# Shaping an antibody against a bacterial DUF7689 protein

The starting design is an antibody Fv that sits across loops, helices and strands of its target, a bacterial DUF7689 domain-containing protein. Every structure and binding outcome here is computed, not measured.

Target: MHTFFPMLQSSAYKVTSPATIEYNCIAWAAGDTETWWWPDPFDQYFWPLGILREETIDAFVKAFEFLGYTICRDANYETGYEKVAIYAKPDGRPTHAARQIDSEKWTSKIGRLEDIEHGINSLSGAIYGVPIVYMKRPKG

Starting design: VH: EVQLVQSGAEVKKPGASVKVSCKASGYNILLFFTYWVRQAPGQGLEWIGEIIARSGDTNFNEKFKSRATLTVDTSTSTAYLELSSLRSEDTAVYYCARPPYWEYWGQGTLVTVSS VL: DIQMTQSPSSLSASVGDRVTITCKASQNINKYRAWFQQKPGKAPKGLIRSEGYLNSGVPSRFSGSGSGTDFTLTISSLQPEDFATYYCQQDGDNVLTFGQGTKVEIK

Structure prediction before any mutation:
């Protein structure tokens, strides 16, 4: 974990579930622990019906809009809201998604590995790029 | 690569309006806020406002709210700031920028307001 | 509005010096501040994003610290290319405000 995420050593993190292949990072951010979500061009993975299926930030945004999220300015904690963050590499390709827990912590699924609690920038680096788009919805 | 390219310098008289453009390339302008900041000669930075084209939401510094209009033309990937009822104290360089990392700024547009 | 007060307004330092610029918020803004560098005749550029993290490509001699109301930008070993004006900025509410700036001059 730390070899691939060098900034993770400088912040506290906590493993919250075991490794599995049943779901991935975007499914986890959507609250789905039973399905692998990815907008692949070959329709091998789940993607919400009627939502743009392409490996772009726009497609990820549309998927979260389907779940009631709207784009917001930043990672800052807002009482009464829950947030997600979309990570992308410099070329704009989306790589990862995380859910906000509180003013300090986010949670995400690390590919086929564990769910962890982490800081918003602790996973930044060569694998995921950086959190580039934030979205929020009212807590229900 | 991400670029923000602004329209050229303008000279205006008091009471006129100015419209500054900011053309974005290398990214989808719908997915990011566009910020507008100005800097009077020899002065610091002053936030004017922000727009997110996806929803059309805007937020303004109260100082400018009655005179500033922010728009985005998504077909040309161009953001616009319109500032009306210009005064001599509106003389400044006007910048557009893209958060959240503030790495990408337009080159600036000098607006000079003089009689 | 939350006011950001920078100190000092200007300073002169030699290459290799440790430089510290402070910024005080009029209210608690948690960790939600950023730091910008502006070289003469150029647009500003972000150095440190609002959680206190250094932007990609910014030299490691730059660091930011602080939470609540008191924040610092530190240049551990000043270089000739660091001659610039530095601004802090808060985004802890729906109105963004900048500090008045600190001009760093190389002796």

H: and L: mark the antibody's heavy and light chains, each numbered sequentially; unprefixed residues belong to the target. H:Glu50 forms a salt bridge with Arg73, which H:Phe33 and H:Tyr35 flank. H:Phe32 and H:Tyr101 cover a hydrophobic strand spanning Val130 to Val133, while L:Lys31 pairs with Glu104. Each mutant is compared with the parent sequence, the best design so far.

## Mutant 1

Q: What does H:Phe32Glu + H:Tyr35Leu + L:Asn94Ile + L:Leu96Gly do?

A: Predicted affinity falls sharply, and no reliable pose emerges. H:Phe32, in CDR-H1, lies against Ile132 and Val133, where a carboxylate is probably unwelcome. The other edits all alter Arg73's surroundings, so the cause stays open.

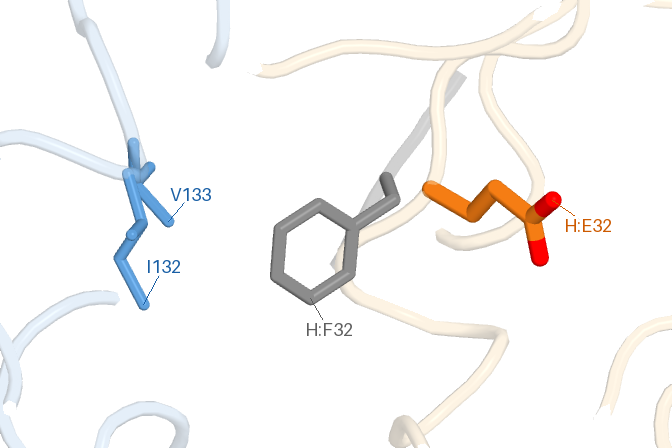
H:Phe32Glu beside Ile132 and Val133, with the old side chain gray, the new one orange and target residues blue. These views use one predicted model apiece and draw its polar contacts as dashes; the text follows the consensus of the predictions, so the two can differ.

## Mutant 2

Q: How does H:Arg54Tyr + L:Asp91Ser fare?

A: The predicted effect is positive. In CDR-H2, tyrosine gives up arginine's salt bridges to Asp58 and Glu65, but hydrogen-bonds to Glu65 and rests against Thr70 and Ile71. Serine keeps CDR-L3's backbone bond to Asn76. Both edits remove a like-charge neighbor, of Lys62 and Asp74 respectively, which may explain the gain. This becomes the parent sequence.

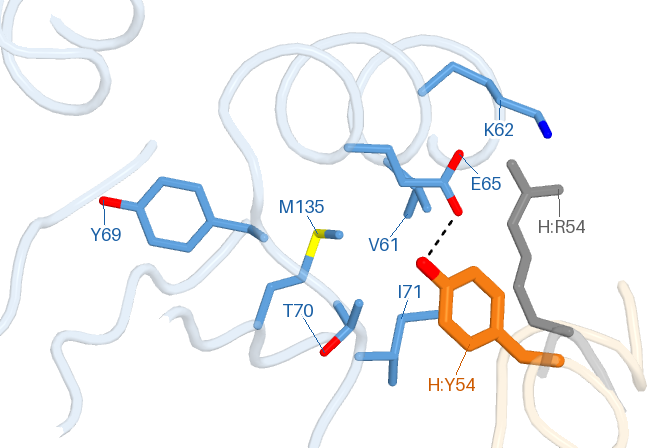
H:Arg54Tyr among Lys62, Glu65, Thr70 and Ile71.

## Mutant 3

Q: What follows from H:Phe32Trp + H:Tyr101Ser + L:Asn30Tyr + L:Asp93Glu?

A: The mutant underperforms in silico. Tryptophan still covers Ile132 and Val133, and the light-chain positions keep their contacts. The likelier cost lies in CDR-H3, where little serine loses tyrosine's packing along Val130 to Ile132 and its bond to the Pro131 backbone.

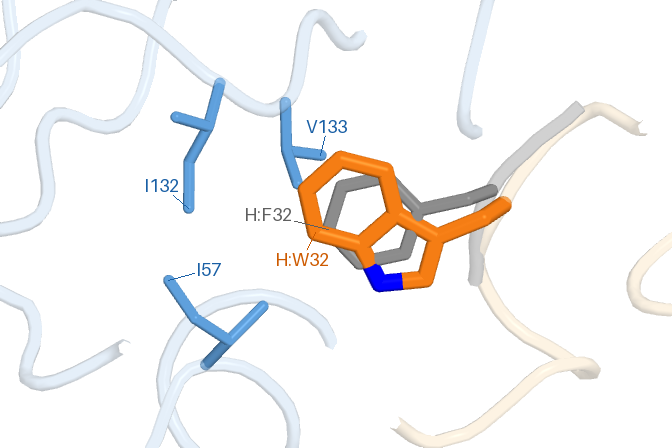
H:Phe32Trp beside Ile57, Ile132 and Val133.

## Mutant 4

Q: What is the effect of H:Phe32Ser + H:Glu50Asp?

A: It yields a much poorer predicted binder. The shorter aspartate retains the Arg73 salt bridge, whereas serine loses hold of Ile132 and Val133. This hydrophobic patch seems to need a sizeable nonpolar partner.

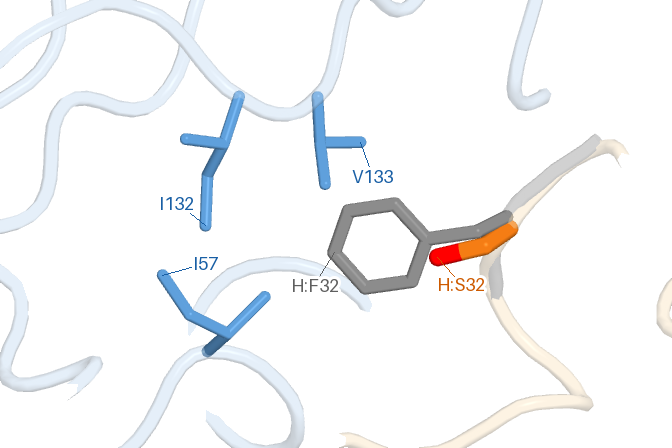
H:Phe32Ser near Ile132 and Val133.

## Mutant 5

Q: How does H:Asn28Thr + H:Phe33Met + L:Tyr32Asn + L:Tyr53Leu compare?

A: The predicted effect is strongly negative, with no trustworthy pose. Three rings go at once: H:Phe33 from Cys72 and Arg73, L:Tyr32 from Asn76, and L:Tyr53 from Met7 and Asn121. The asparagine that bonds to Asp58 goes too, so no single edit can be blamed.

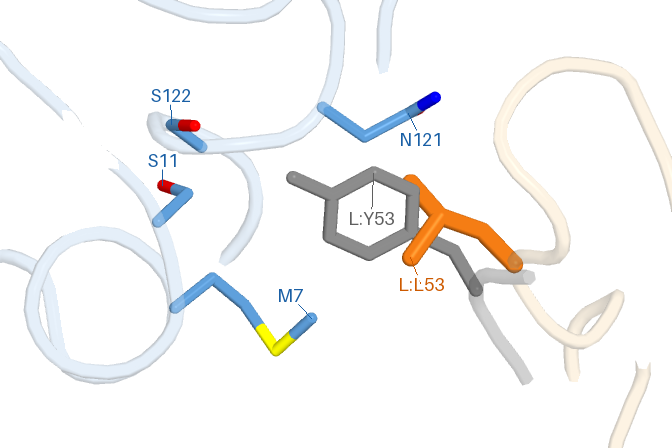
L:Tyr53Leu near Met7, Asn121 and Ser122.

## Mutant 6

Q: What happens with H:Tyr35Gln + H:Glu50Trp?

A: Predicted affinity drops steeply. The antibody adopts a different pose, with both new residues meeting Pro90 instead of Arg73. Losing the arginine's countercharge and an aromatic neighbor plausibly dismantles an anchor.

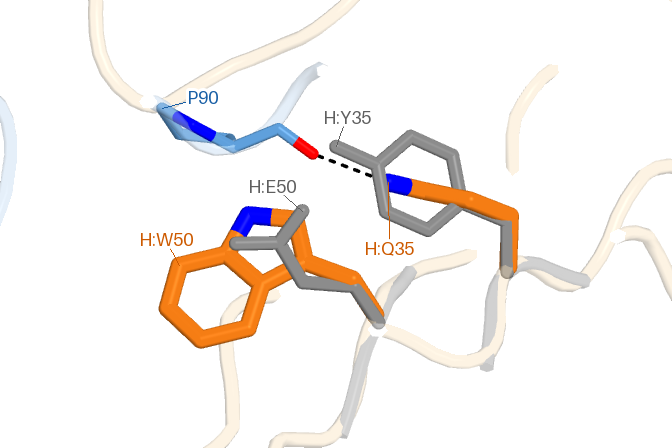
H:Tyr35Gln + H:Glu50Trp near Pro90, with the old binder laid onto the new pose.

## Mutant 7

Q: Where does H:Asn28Gly + H:Tyr35Gln + H:Glu50Asp + L:Tyr53Val lead?

A: It underperforms badly in silico. Arg73 keeps a salt bridge and gains another from H:Asp57, but loses the H:Tyr35 ring and backbone bonds from CDR-L3. Glycine cannot bond to Asp58 as asparagine does, and valine misses Met7 and Ser122. Added charge pairing apparently cannot offset these losses.

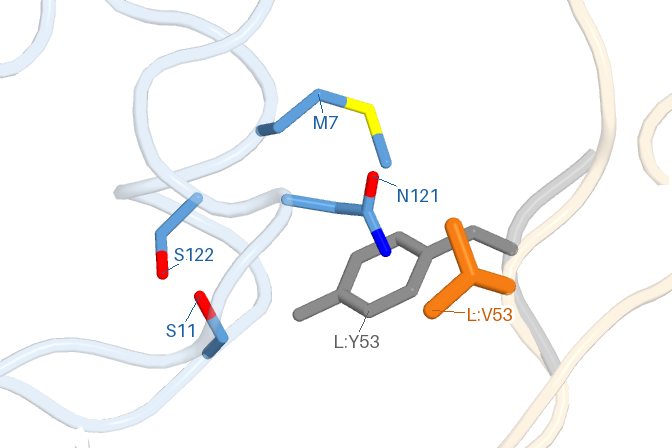
L:Tyr53Val near Met7, Asn121 and Ser122.

## Mutant 8

Q: What comes of H:Asn28His + H:Tyr54Val + L:Tyr53Trp + L:Asp93Gly?

A: Predicted affinity falls. Hydrogen bonds to Asp58, Glu65 and Ser122 vanish, and short valine only grazes Glu65 and Ile71. Tryptophan preserves the packing on Met7 and Asn121, while glycine keeps the Arg73 bond, which needs only backbone.

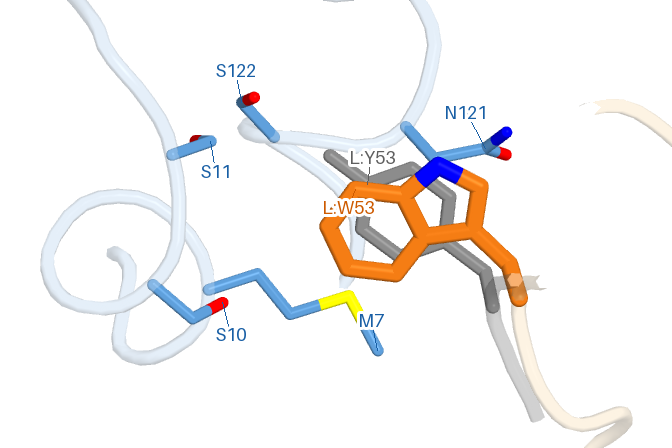
L:Tyr53Trp beside Met7, Asn121 and Ser122.

## Mutant 9

Q: How does H:Leu31Phe + H:Tyr54Ser + H:Tyr101Phe + L:Tyr53Arg perform?

A: It is a far poorer predicted binder. H:Phe31 loses Ile57, H:Ser54 no longer reaches Glu65, H:Phe101 merely brushes Pro131, and L:Arg53 keeps only Asn121. Each replaced tyrosine supplies both packing and a hydrogen bond in the parent sequence, so the losses probably accumulate.

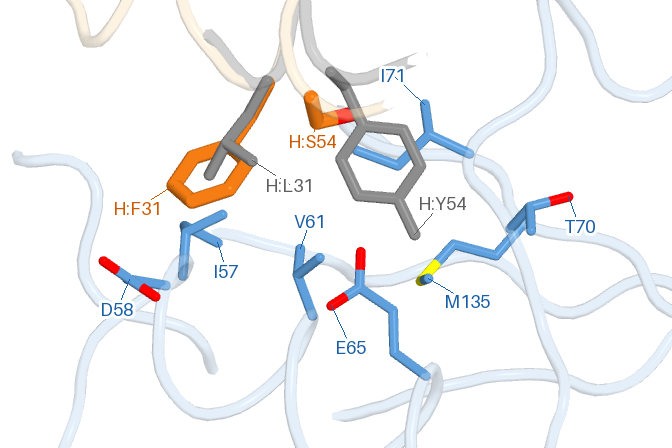
H:Leu31Phe + H:Tyr54Ser near Ile57, Val61, Glu65 and Ile71.

## Mutant 10

Q: What does H:Phe33Val + H:Tyr101Leu + L:Lys31His + L:Arg49Tyr change?

A: The predicted effect is negative. Valine hardly reaches Cys72 and Arg73, leucine holds only Val130, and histidine, mostly neutral, forfeits the Glu104 salt bridge. The new framework tyrosine trades a hydrogen bond with Asn121 for one with Tyr134, seemingly too little compensation.

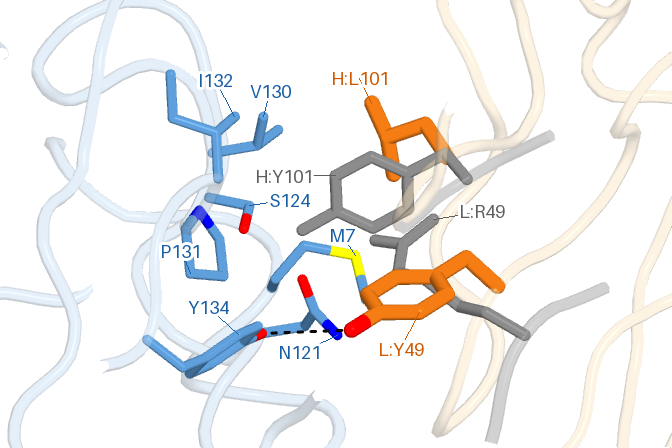
H:Tyr101Leu + L:Arg49Tyr near Asn121, Val130, Pro131 and Tyr134.

## Mutant 11

Q: How does H:Ser55Gln + H:Pro100Gly turn out?

A: It outperforms the parent sequence in silico. Longer than serine, glutamine reaches Ile71, packing against it and bonding to its backbone. Glycine surrenders proline's contacts with Ile132 and Tyr134, and H:Tyr101 loses Pro131, but H:Trp102 now meets Lys89 and Pro90, perhaps because CDR-H3 is more flexible. Either edit could drive the gain, and both carry forward.

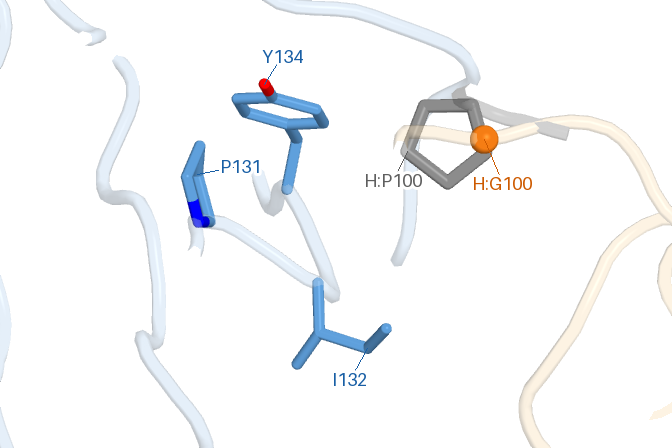
H:Pro100Gly near Pro131, Ile132 and Tyr134.

## Mutant 12

Q: What results from H:Phe33Gln + L:Tyr53Gln?

A: Predicted affinity declines. H:Gln33 gains a bond to the Arg73 backbone but leaves Cys72, and L:Gln53 keeps Asn121 but loses Ile120. The rings' broader packing may be worth more than the added polar contact.

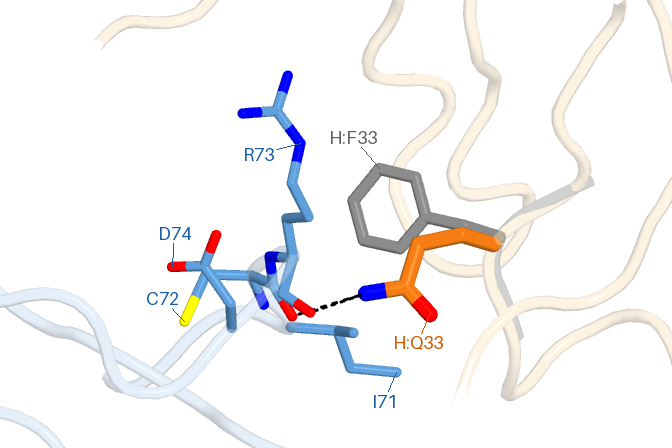
H:Phe33Gln beside Cys72 and Arg73.

## Mutant 13

Q: What does L:Glu51Gln + L:Gly92Ala + L:Val95Met + L:Leu96Tyr bring?

A: Predicted affinity rises. In CDR-L3, L:Met95 makes a backbone bond to Arg73 as L:Asn94 loses one, and tyrosine replaces leucine against that arginine, possibly adding a cation–π interaction. Glutamine removes a negative charge near the acidic Asp74, though it and alanine touch the target only lightly. No edit earns sole credit, and all four enter the parent sequence.

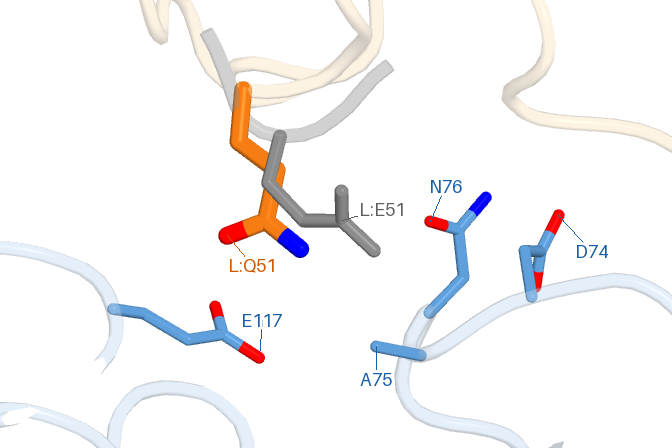
L:Glu51Gln near Asp74, Ala75 and Asn76.

## Mutant 14

Q: How does H:Asn28Gln + H:Ile52Asn + L:Gln51Thr + L:Met95Pro fare?

A: The predicted effect is severely negative, and the pose becomes uncertain. Polar asparagine replaces a hydrophobic partner of Ile71, while proline lacks a backbone NH and may distort CDR-L3 beside Arg73. The edits near Asp58 and Ala75 could also contribute.

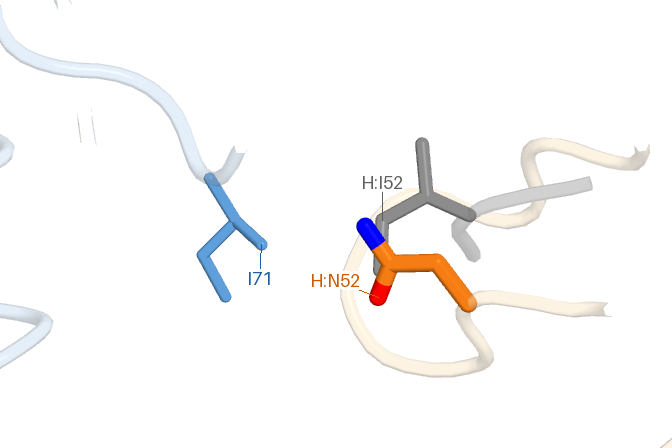
H:Ile52Asn beside Ile71.

## The final design

Mutant 13 is the best overall, a far better predicted binder than the start, with a confidently modelled interface. It combines the edits of mutants 2, 11 and 13.

Final design: VH: EVQLVQSGAEVKKPGASVKVSCKASGYNILLFFTYWVRQAPGQGLEWIGEIIAYQGDTNFNEKFKSRATLTVDTSTSTAYLELSSLRSEDTAVYYCARPGYWEYWGQGTLVTVSS VL: DIQMTQSPSSLSASVGDRVTITCKASQNINKYRAWFQQKPGKAPKGLIRSQGYLNSGVPSRFSGSGSGTDFTLTISSLQPEDFATYYCQQSADNMYTFGQGTKVEIK

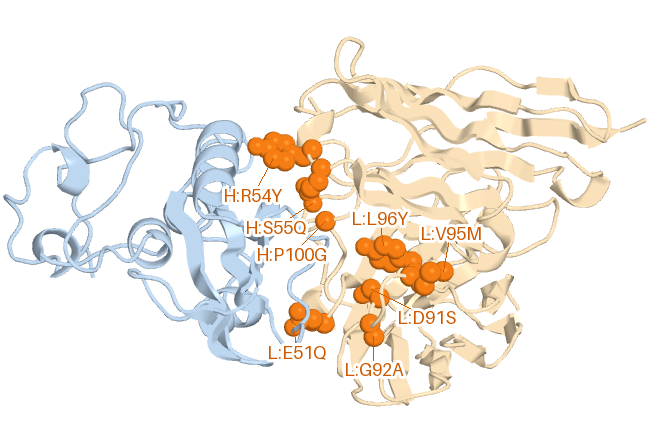
The final complex, target pale blue and binder pale orange, with side chains that differ from the start as orange spheres.

## What this target wants

Because edits always come in groups, these preferences are inferences. Around Arg73, the predictions favor an acidic H:Glu50, aromatic rings at H:Phe33, H:Tyr35 and L:Tyr96, and backbone bonds from CDR-L3. Along the Val130 to Val133 strand, they favor the large rings of H:Phe32, H:Tyr101 and H:Trp102.

Ile71 and the neighboring helix suit nonpolar H:Leu31 and H:Ile52, together with the neutral hydrogen bonders H:Asn28, H:Tyr54 and H:Gln55. On the light chain, the predictions favor keeping L:Lys31 opposite Glu104, along with L:Tyr32 and L:Tyr53.

They disfavor shrinking these aromatic residues, placing polar groups on the hydrophobic patches, removing Arg73's countercharge, and setting like charges beside Lys62 or Asp74.